# Reshaping a nanobody against a DUF4157 domain-containing protein

The surface this nanobody covers combines an arginine-rich helical face, a short stretch of strands and the neighbouring loops. It belongs to a DUF4157 domain-containing protein from Actinomycetota. All structures and binding outcomes here are computed predictions, not measurements.

Target: MATARLSSAPPAVRLRHVLNWINVSTPLGLAVARAGGARRRPGPMLLTLAEGYRWPFPTGGAFTVGDVVITRSTIRRLRQRHPRVLRHEEIHSRQWAYCLGLPFLPLYGLAMTWSWVRTGDRAARCFFERQAGLADGGYRDVPPRSWGSQAPRAVRP

Starting nanobody: QVQLQESGGGLEQAGDSLRLSCAASGLDFYINAMGWFRQAPGKEREFVAYIDNLEGDIYYTNSVKGRFTISRDNAKNTVYLQMNSLKPEDTAVYYCARSYYGDYGTKPSEYDYWGQGTQVTVSS

Here is the predicted structure of the unmutated complex.
């Protein structure tokens, strides 16, 4: 069963999965989900889905640590609002692999800060969120600030 | 390697029933989304039914609602399409497919693995 899942996945998904175990981001995600009391189940694309996360931070509808997608609600509710949310979070899982695990966090923080400075929205010009697909994650494309103009705030799920 | 094999097609009369099977191997069957499509001669491949095991959602195209039932047996890695009250317009090659991202997709482009197809012919 587990061997069949790995061998049937596209090469990029297989590599992401292996790297996120090696760089320890998937074990970290499992630990965070457990500490938050989330119930875990297998997901598509070699993801682990963790539902019912009790902690208020991070804010937002879902977040990804390694291969683990964590939400305070259910994946069903997230998909009803944003049908492609798991595709969005899978790209975040690749970003964990790309950035070799924990270094992803400060890089994401820098990108989020830049987006805030440019637009007033933490996601709209965040490289990592744009790469993952703003609409698929429930973010709006907010234009950069220019000459005193004010950007509308994005709605987050 | 992922393989999808359809079976159960054949020649039926209008009003009869037929059950199609799609045996899956080499994939995480019970958490992937599976769909049935059909293609009549000279027409584009059209969506018939979708089932996902992640949330248990089932979707049908309007022309088959109430007549067709999609189901899955995770122990056998098999998806079924029970076709009741067959009509001549149901005549087509029926394909089983797997949705890669688990999205609710009615377009063939949302599916990454396809079976070879099984012919269903309904005479009036």
């Amino acid at each position: 069963m587990a061997t069949a899942r790995l061998s049937s996945a596209p090469p990029a998904v297989r590599l992401r999965h292996v790297l996120n175990w090696i760089n320890v981001s998937t074990p970290l995600g499992l630990a965070v989900a457990r500490a938050g009391g989330a119930r875990r189940r297998p997901g598509p694309m070699l993801l682990t889905l963790a539902e019912g996360y009790r902690w208020p931070f991070p804010t937002g509808g879902a977040f990804t640590v390694g291969d683990v997608v964590i939400t305070r609600s259910t994946i069903r509710r997230l998909r009803q609002r944003h049908p492609r949310v798991l595709r969005h979070e899978e790209i975040h899982s690749r970003q964990w692999a790309y950035c070799l695990g924990l270094p992803f966090l400060p890089l994401y923080g820098l990108a989020m800060t830049w987006s805030w400075v440019r637009t007033g929205d933490r996601a709209a010009r965040c490289f990592f969120e744009r790469q993952a697909g703003l609409a698929d994650g429930g973010y709006r494309d907010v234009p950069p600030r220019s000459w005193g103009s004010q950007a509308p705030r994005a709605v987050r799920p | 390697q992922v393989q999808l094999q359809e079976s159960g097609g054949g020649l039926e009369q209008a009003g009869d029933s037929l059950r199609l099977s799609c045996a899956a191997s080499g994939l995480d069957f019970y958490i992937n989304a599976m769909g049935w499509f059909r293609q009549a001669p000279g027409k584009e491949r059209e969506f018939v039914a979708y089932i996902d095991n992640l949330e248990g959602d089932i979707y049908y195209t309007n022309s088959v609602k109430g007549r067709f039932t999609i189901s899955r047996d995770n122990a056998k890695n098999t998806v079924y399409l029970q076709m009741n009250s067959l009509k001549p317009e149901d005549t087509a090659v029926y394909y089983c497919a797997r949705s890669y991202y688990g999205d609710y997709g009615t377009k063939p482009s949302e599916y990454d693995y396809w079976g070879q197809g099984t012919q269903v012919t309904v005479s009036s």

Numbering runs sequentially along each chain and follows no antibody scheme. Each round makes replacements in the current lead, the best binder so far.

## Round 1: D28H + D103R + Y113F

Binder D28 forms a salt bridge with target R5, D103 bridges target R84 and R87, and Y113 hydrogen-bonds to the backbone of target S8. Judged against the starting design, the trio confers diminished predicted binding and is dropped. The variant cannot be placed reliably, but an arginine facing two arginines is a plausible liability.

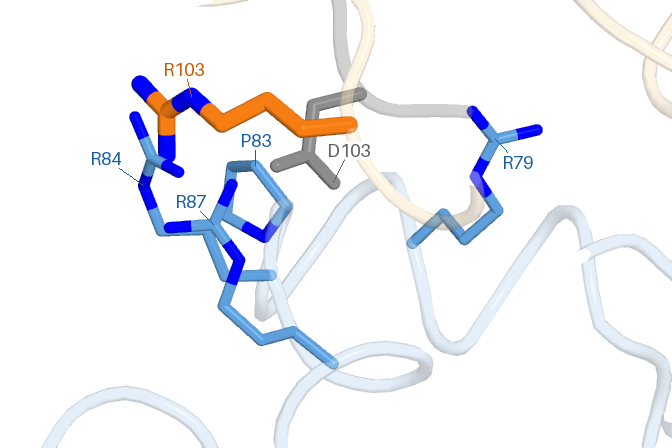
D103R near target R79, R84 and R87, with the old side chain gray, the new one orange and target residues blue. Only one of the repeated predictions is pictured each time, with dashes for its possible hydrogen bonds; the text counts only contacts that most of the models share.

## Round 2: E55D + E110N

In CDR2, E55 bridges target R41 and touches target R76, but lies near the like-charged target E51. In CDR3, E110 bridges target R84 and R87. The pair produces a gain in modelled binding and becomes the current lead.

D55 now bridges both target R41 and R79, while N110 only grazes the arginines E110 held. The shorter acid may fit better and avoid target E51, though neither replacement is tested alone.

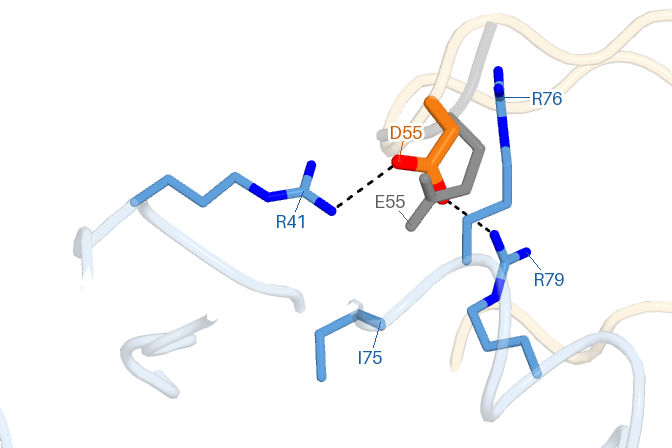
E55D among target R41, I75, R76 and R79.

## Round 3: D112G

D112 in CDR3 forms a salt bridge with target R87. The predicted affinity of the D112G variant comes out behind the current lead's, so aspartate stays. Glycine makes no lasting contact, and binder Y50 loses its hydrogen bond to target R79. The missing charge pair is the likeliest cause.

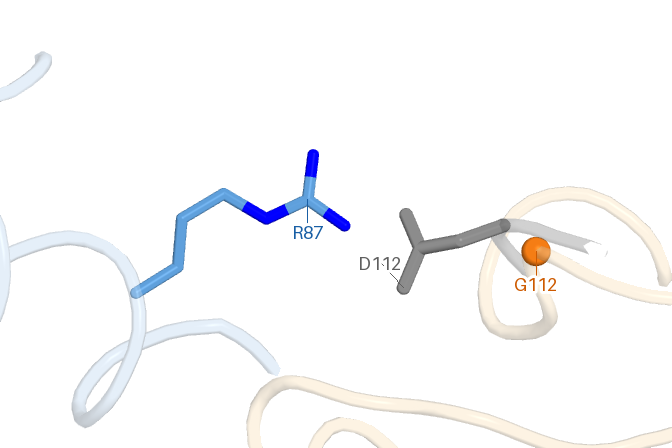
D112G beside target R87.

## Round 4: Y50R + D52V + Y101R

In CDR2, Y50 hydrogen-bonds to target R79 and D52 bridges it. In CDR3, Y101 rests against target M45, R87 and E90. The model suggests that these replacements leave affinity far lower than before, and they are discarded.

No dependable arrangement emerges. Removing an acid and adding two positive charges probably suits this basic surface poorly, but the blame cannot be divided.

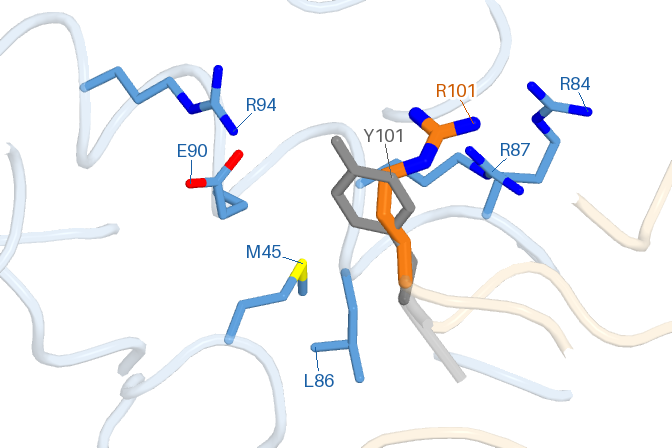
Y101R near target M45, R87, E90 and R94.

## Round 5: F29D

F29 in CDR1 has no stable target contact. Once F29D is made, the binder is predicted to grip more tightly, and the replacement is kept. D29 brushes target R5, P44 and M45, and binder I31 regains a contact with target P42 lost in round 2. Attraction to target R5 may help, though such light contacts explain little.

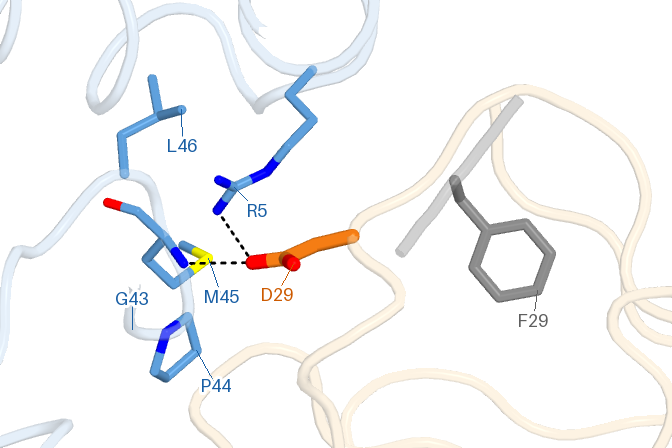
F29D near target R5, P44 and M45.

## Round 6: L27G + D29N + L54G

In CDR1, L27 grazes target S8 and D29 makes the light contacts just described. L54 in CDR2 lies against target R41, L49 and R79, with a backbone hydrogen bond to the first. The variant is expected to fall far short of the current lead, which stands.

G27 still grazes target S8, but N29 and G54 hold nothing steadily. Lost leucine packing, lost charge and floppier loops could all contribute.

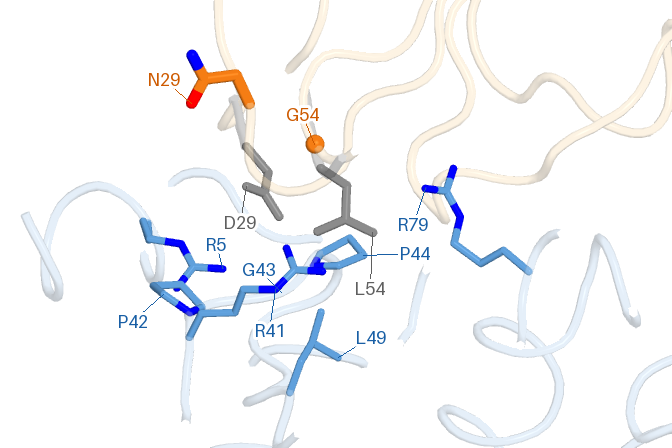
L54G and D29N with target R5, R41, P44, L49 and R79.

## Round 7: D29F + N110G + D112N

Binder D29 sits lightly against the target, N110 skims target P83, R84 and R87, and D112 bridges target R87. Judged against the current lead, the set confers diminished predicted binding and is set aside.

F29 merely brushes target S8, while G110 and N112 have no lasting partners. Rounds 3 and 5 each favour one of the removed aspartates, so their loss probably matters here.

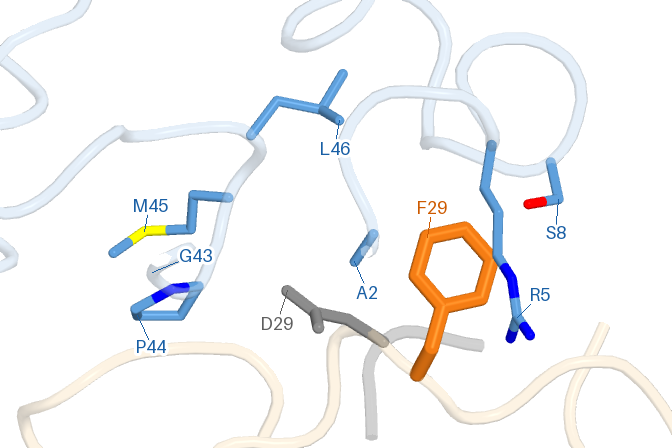
D29F near target R5, S8, P44 and M45.

## Round 8: N110K

Binder N110 lies at the edge of target P83, R84 and R87. Introduced into the current lead, N110K produces a large loss in computed binding, so asparagine stays.

The lysine sits close to target R84, and the binder shifts, loosening I31 from target P42 and G43. Charge repulsion is the likely cause: this position can give up its acid, as in round 2, yet apparently cannot take a positive charge.

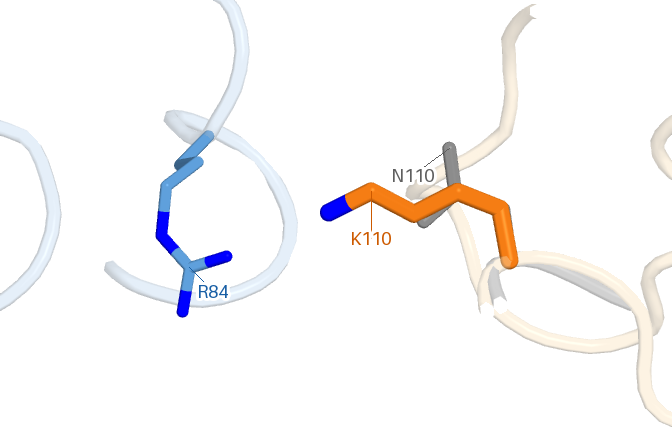
N110K beside target R84.

## Round 9: Y59R

Y59 in CDR2 makes no persistent target contact. The modelled affinity of the Y59R variant comes out behind, and the current lead is unchanged. Arginine finds no partner either, while binder Y50 loses its bond to target R79 and binder Y104 lets go of target Q80 and P83. The effect looks indirect, perhaps from added positive charge near a basic face.

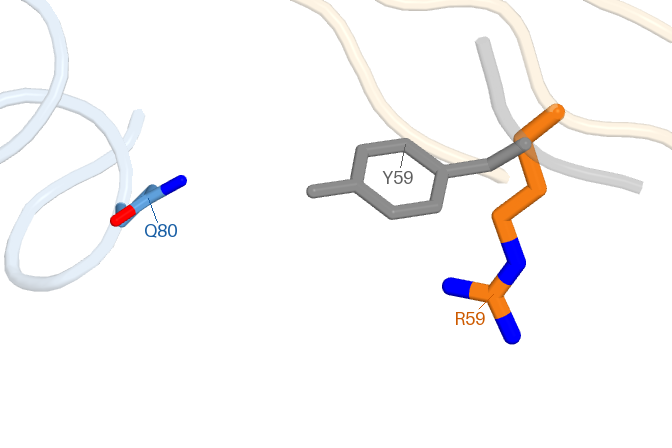
Y59R near target Q80.

## Round 10: G102A

G102 in CDR3 hydrogen-bonds through its backbone to target R79. The model suggests that G102A leaves affinity higher than before, and it is carried forward. The backbone bond survives, and neighbouring Y101 gains a hydrogen bond to target E90. Alanine allows fewer backbone conformations than glycine, so it may steady the loop.

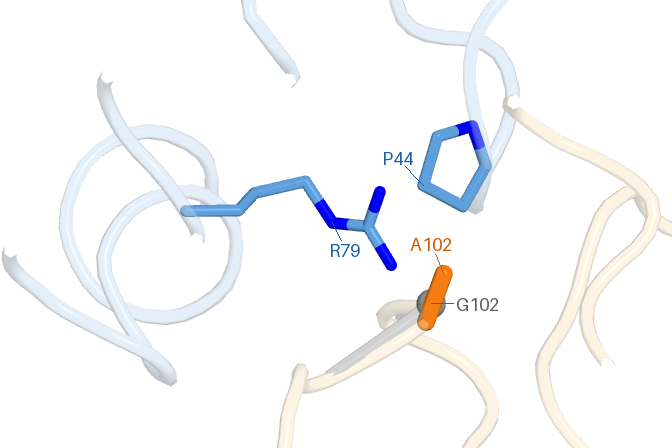
G102A with target P44 and R79.

## Round 11: Y30R + Y101E

Y30 in CDR1 just reaches target R5. Binder Y101 lies against target M45, R87 and E90, hydrogen-bonding to the last. Given both replacements, the variant is expected to fall well short of the current lead, and neither is kept.

The binder shifts, with R30 grazing target R5 and P42, and E101 only skimming target M45. Glutamate probably cannot replace the ring's packing, even on a basic surface, although Y30R may share responsibility.

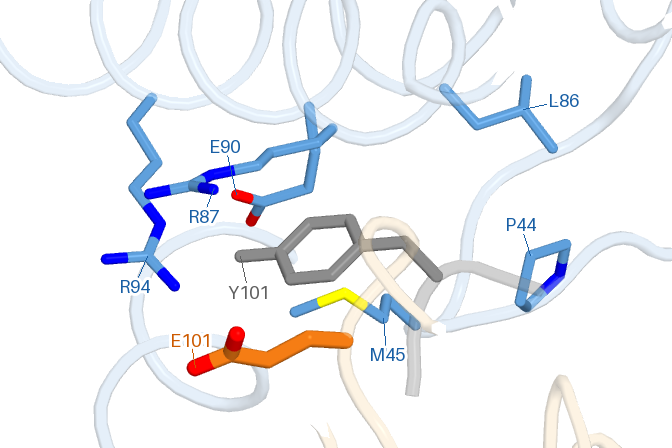
Y101E near target M45, L86, R87 and E90.

## Round 12: Y30M

Binder Y30 still has only its glancing contact with target R5. With Y30M, the binder is predicted to grip about as tightly as the current lead, which keeps its tyrosine. Methionine settles against target A9 and M45, a reminder that new contacts need not bring a net benefit.

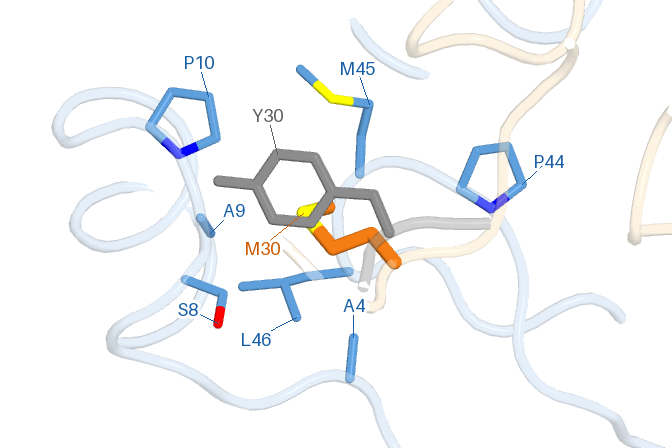
Y30M near target A9, P44 and M45.

## Round 13: I31P + S99N + Y100L

I31 in CDR1 covers target P42, G43 and P44. In CDR3, S99 brushes target R87 and Y100 leans on target M45. Judged against the current lead, the trio confers improved predicted binding and takes its place.

The new residues keep those same contacts. Nearby, binder D29 gains a hydrogen bond to target S8, and binder Y30 now meets target P44 and M45. Proline may hold CDR1 in a useful shape, but no single replacement can be credited.

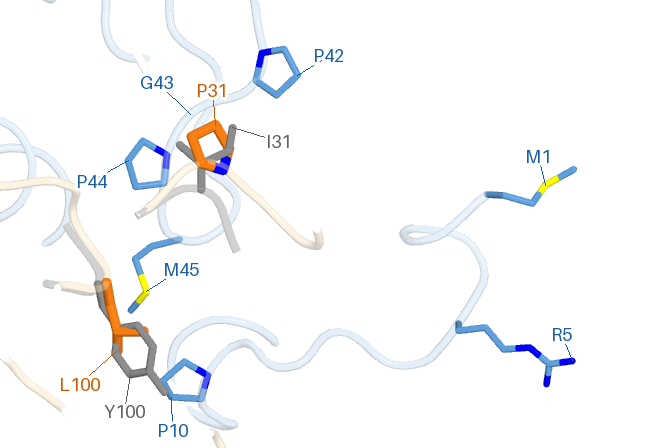
I31P and Y100L with target P42, G43, P44 and M45.

## Round 14: D55Q

Binder D55 bridges target R41 and R79, and holds target R76 by packing and a backbone hydrogen bond. D55Q produces a large loss in predicted binding, so aspartate stays. The variant's placement is too uncertain to read contacts from. Glutamine is longer and neutral, so it presumably cannot tie the arginines together.

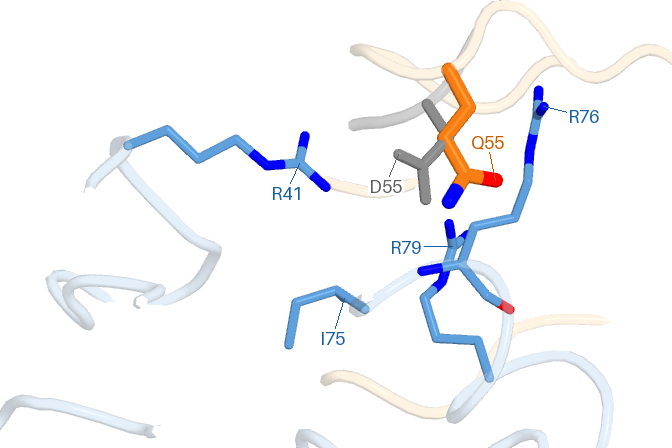
D55Q among target R41, I75, R76 and R79.

## Round 15: P31H + Y104L

Binder P31 covers target P42 to P44. Y104 in CDR3 rests on target R79 and Q80 and hydrogen-bonds to that arginine. The variant's computed affinity comes out behind, and the current lead stands.

Both new residues keep the packing. L104 loses the bond to target R79 but makes a backbone bond with target P83, and binder D29 and Y30 lose contacts. Either the missing hydroxyl or a less constrained CDR1 could be responsible.

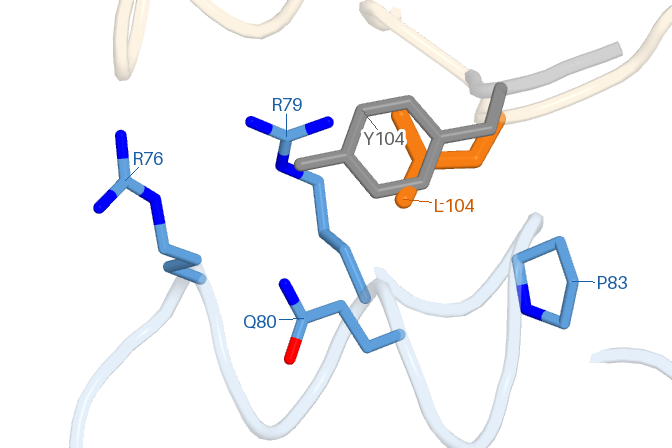
Y104L near target R76, R79, Q80 and P83.

## The resulting design

The best design overall comes from round 13 and carries F29D + I31P + E55D + S99N + Y100L + G102A + E110N. It is predicted to bind far better than the start, with a confidently modelled interface.

Final nanobody: QVQLQESGGGLEQAGDSLRLSCAASGLDDYPNAMGWFRQAPGKEREFVAYIDNLDGDIYYTNSVKGRFTISRDNAKNTVYLQMNSLKPEDTAVYYCARNLYADYGTKPSNYDYWGQGTQVTVSS

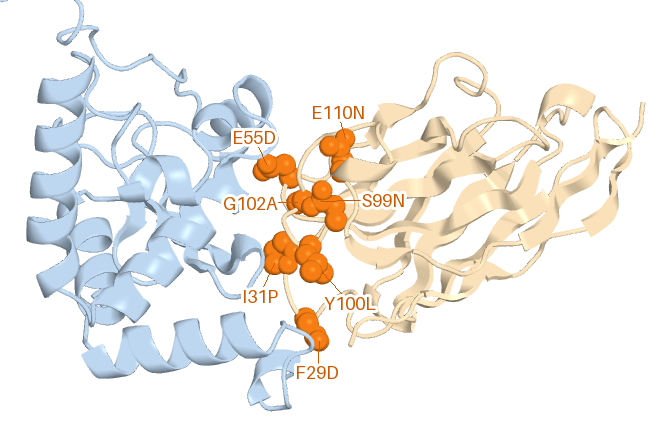
The final complex, with the target pale blue, the binder pale orange and side chains that differ from the start as orange spheres.

## What this target wants

The predictions favour acids facing the target's arginines. Binder D52, D55 and D57 engage the cluster of target R41, R76 and R79, while binder D103 and D112 serve target R84 and R87. Single replacements support aspartate at binder positions 55 and 112, and at 29 in CDR1.

Around these charges, the favoured binder has tyrosines at 50, 101 and 104 for hydrogen bonds, the latter two also packing. Its leucines at 54 and 100 and proline at 31 cover the nonpolar stretch from target P42 to M45. These choices rest on contacts and combined replacements, so they are less certain than the preference for alanine over glycine at binder position 102. Binder position 30 accepts tyrosine or methionine.

The predictions argue against adding positive charge, especially at binder position 110 and even at the non-contacting 59. They also discourage neutralising binder D55 or D112 and, more tentatively, stripping the packing side chains from binder L54 or Y101.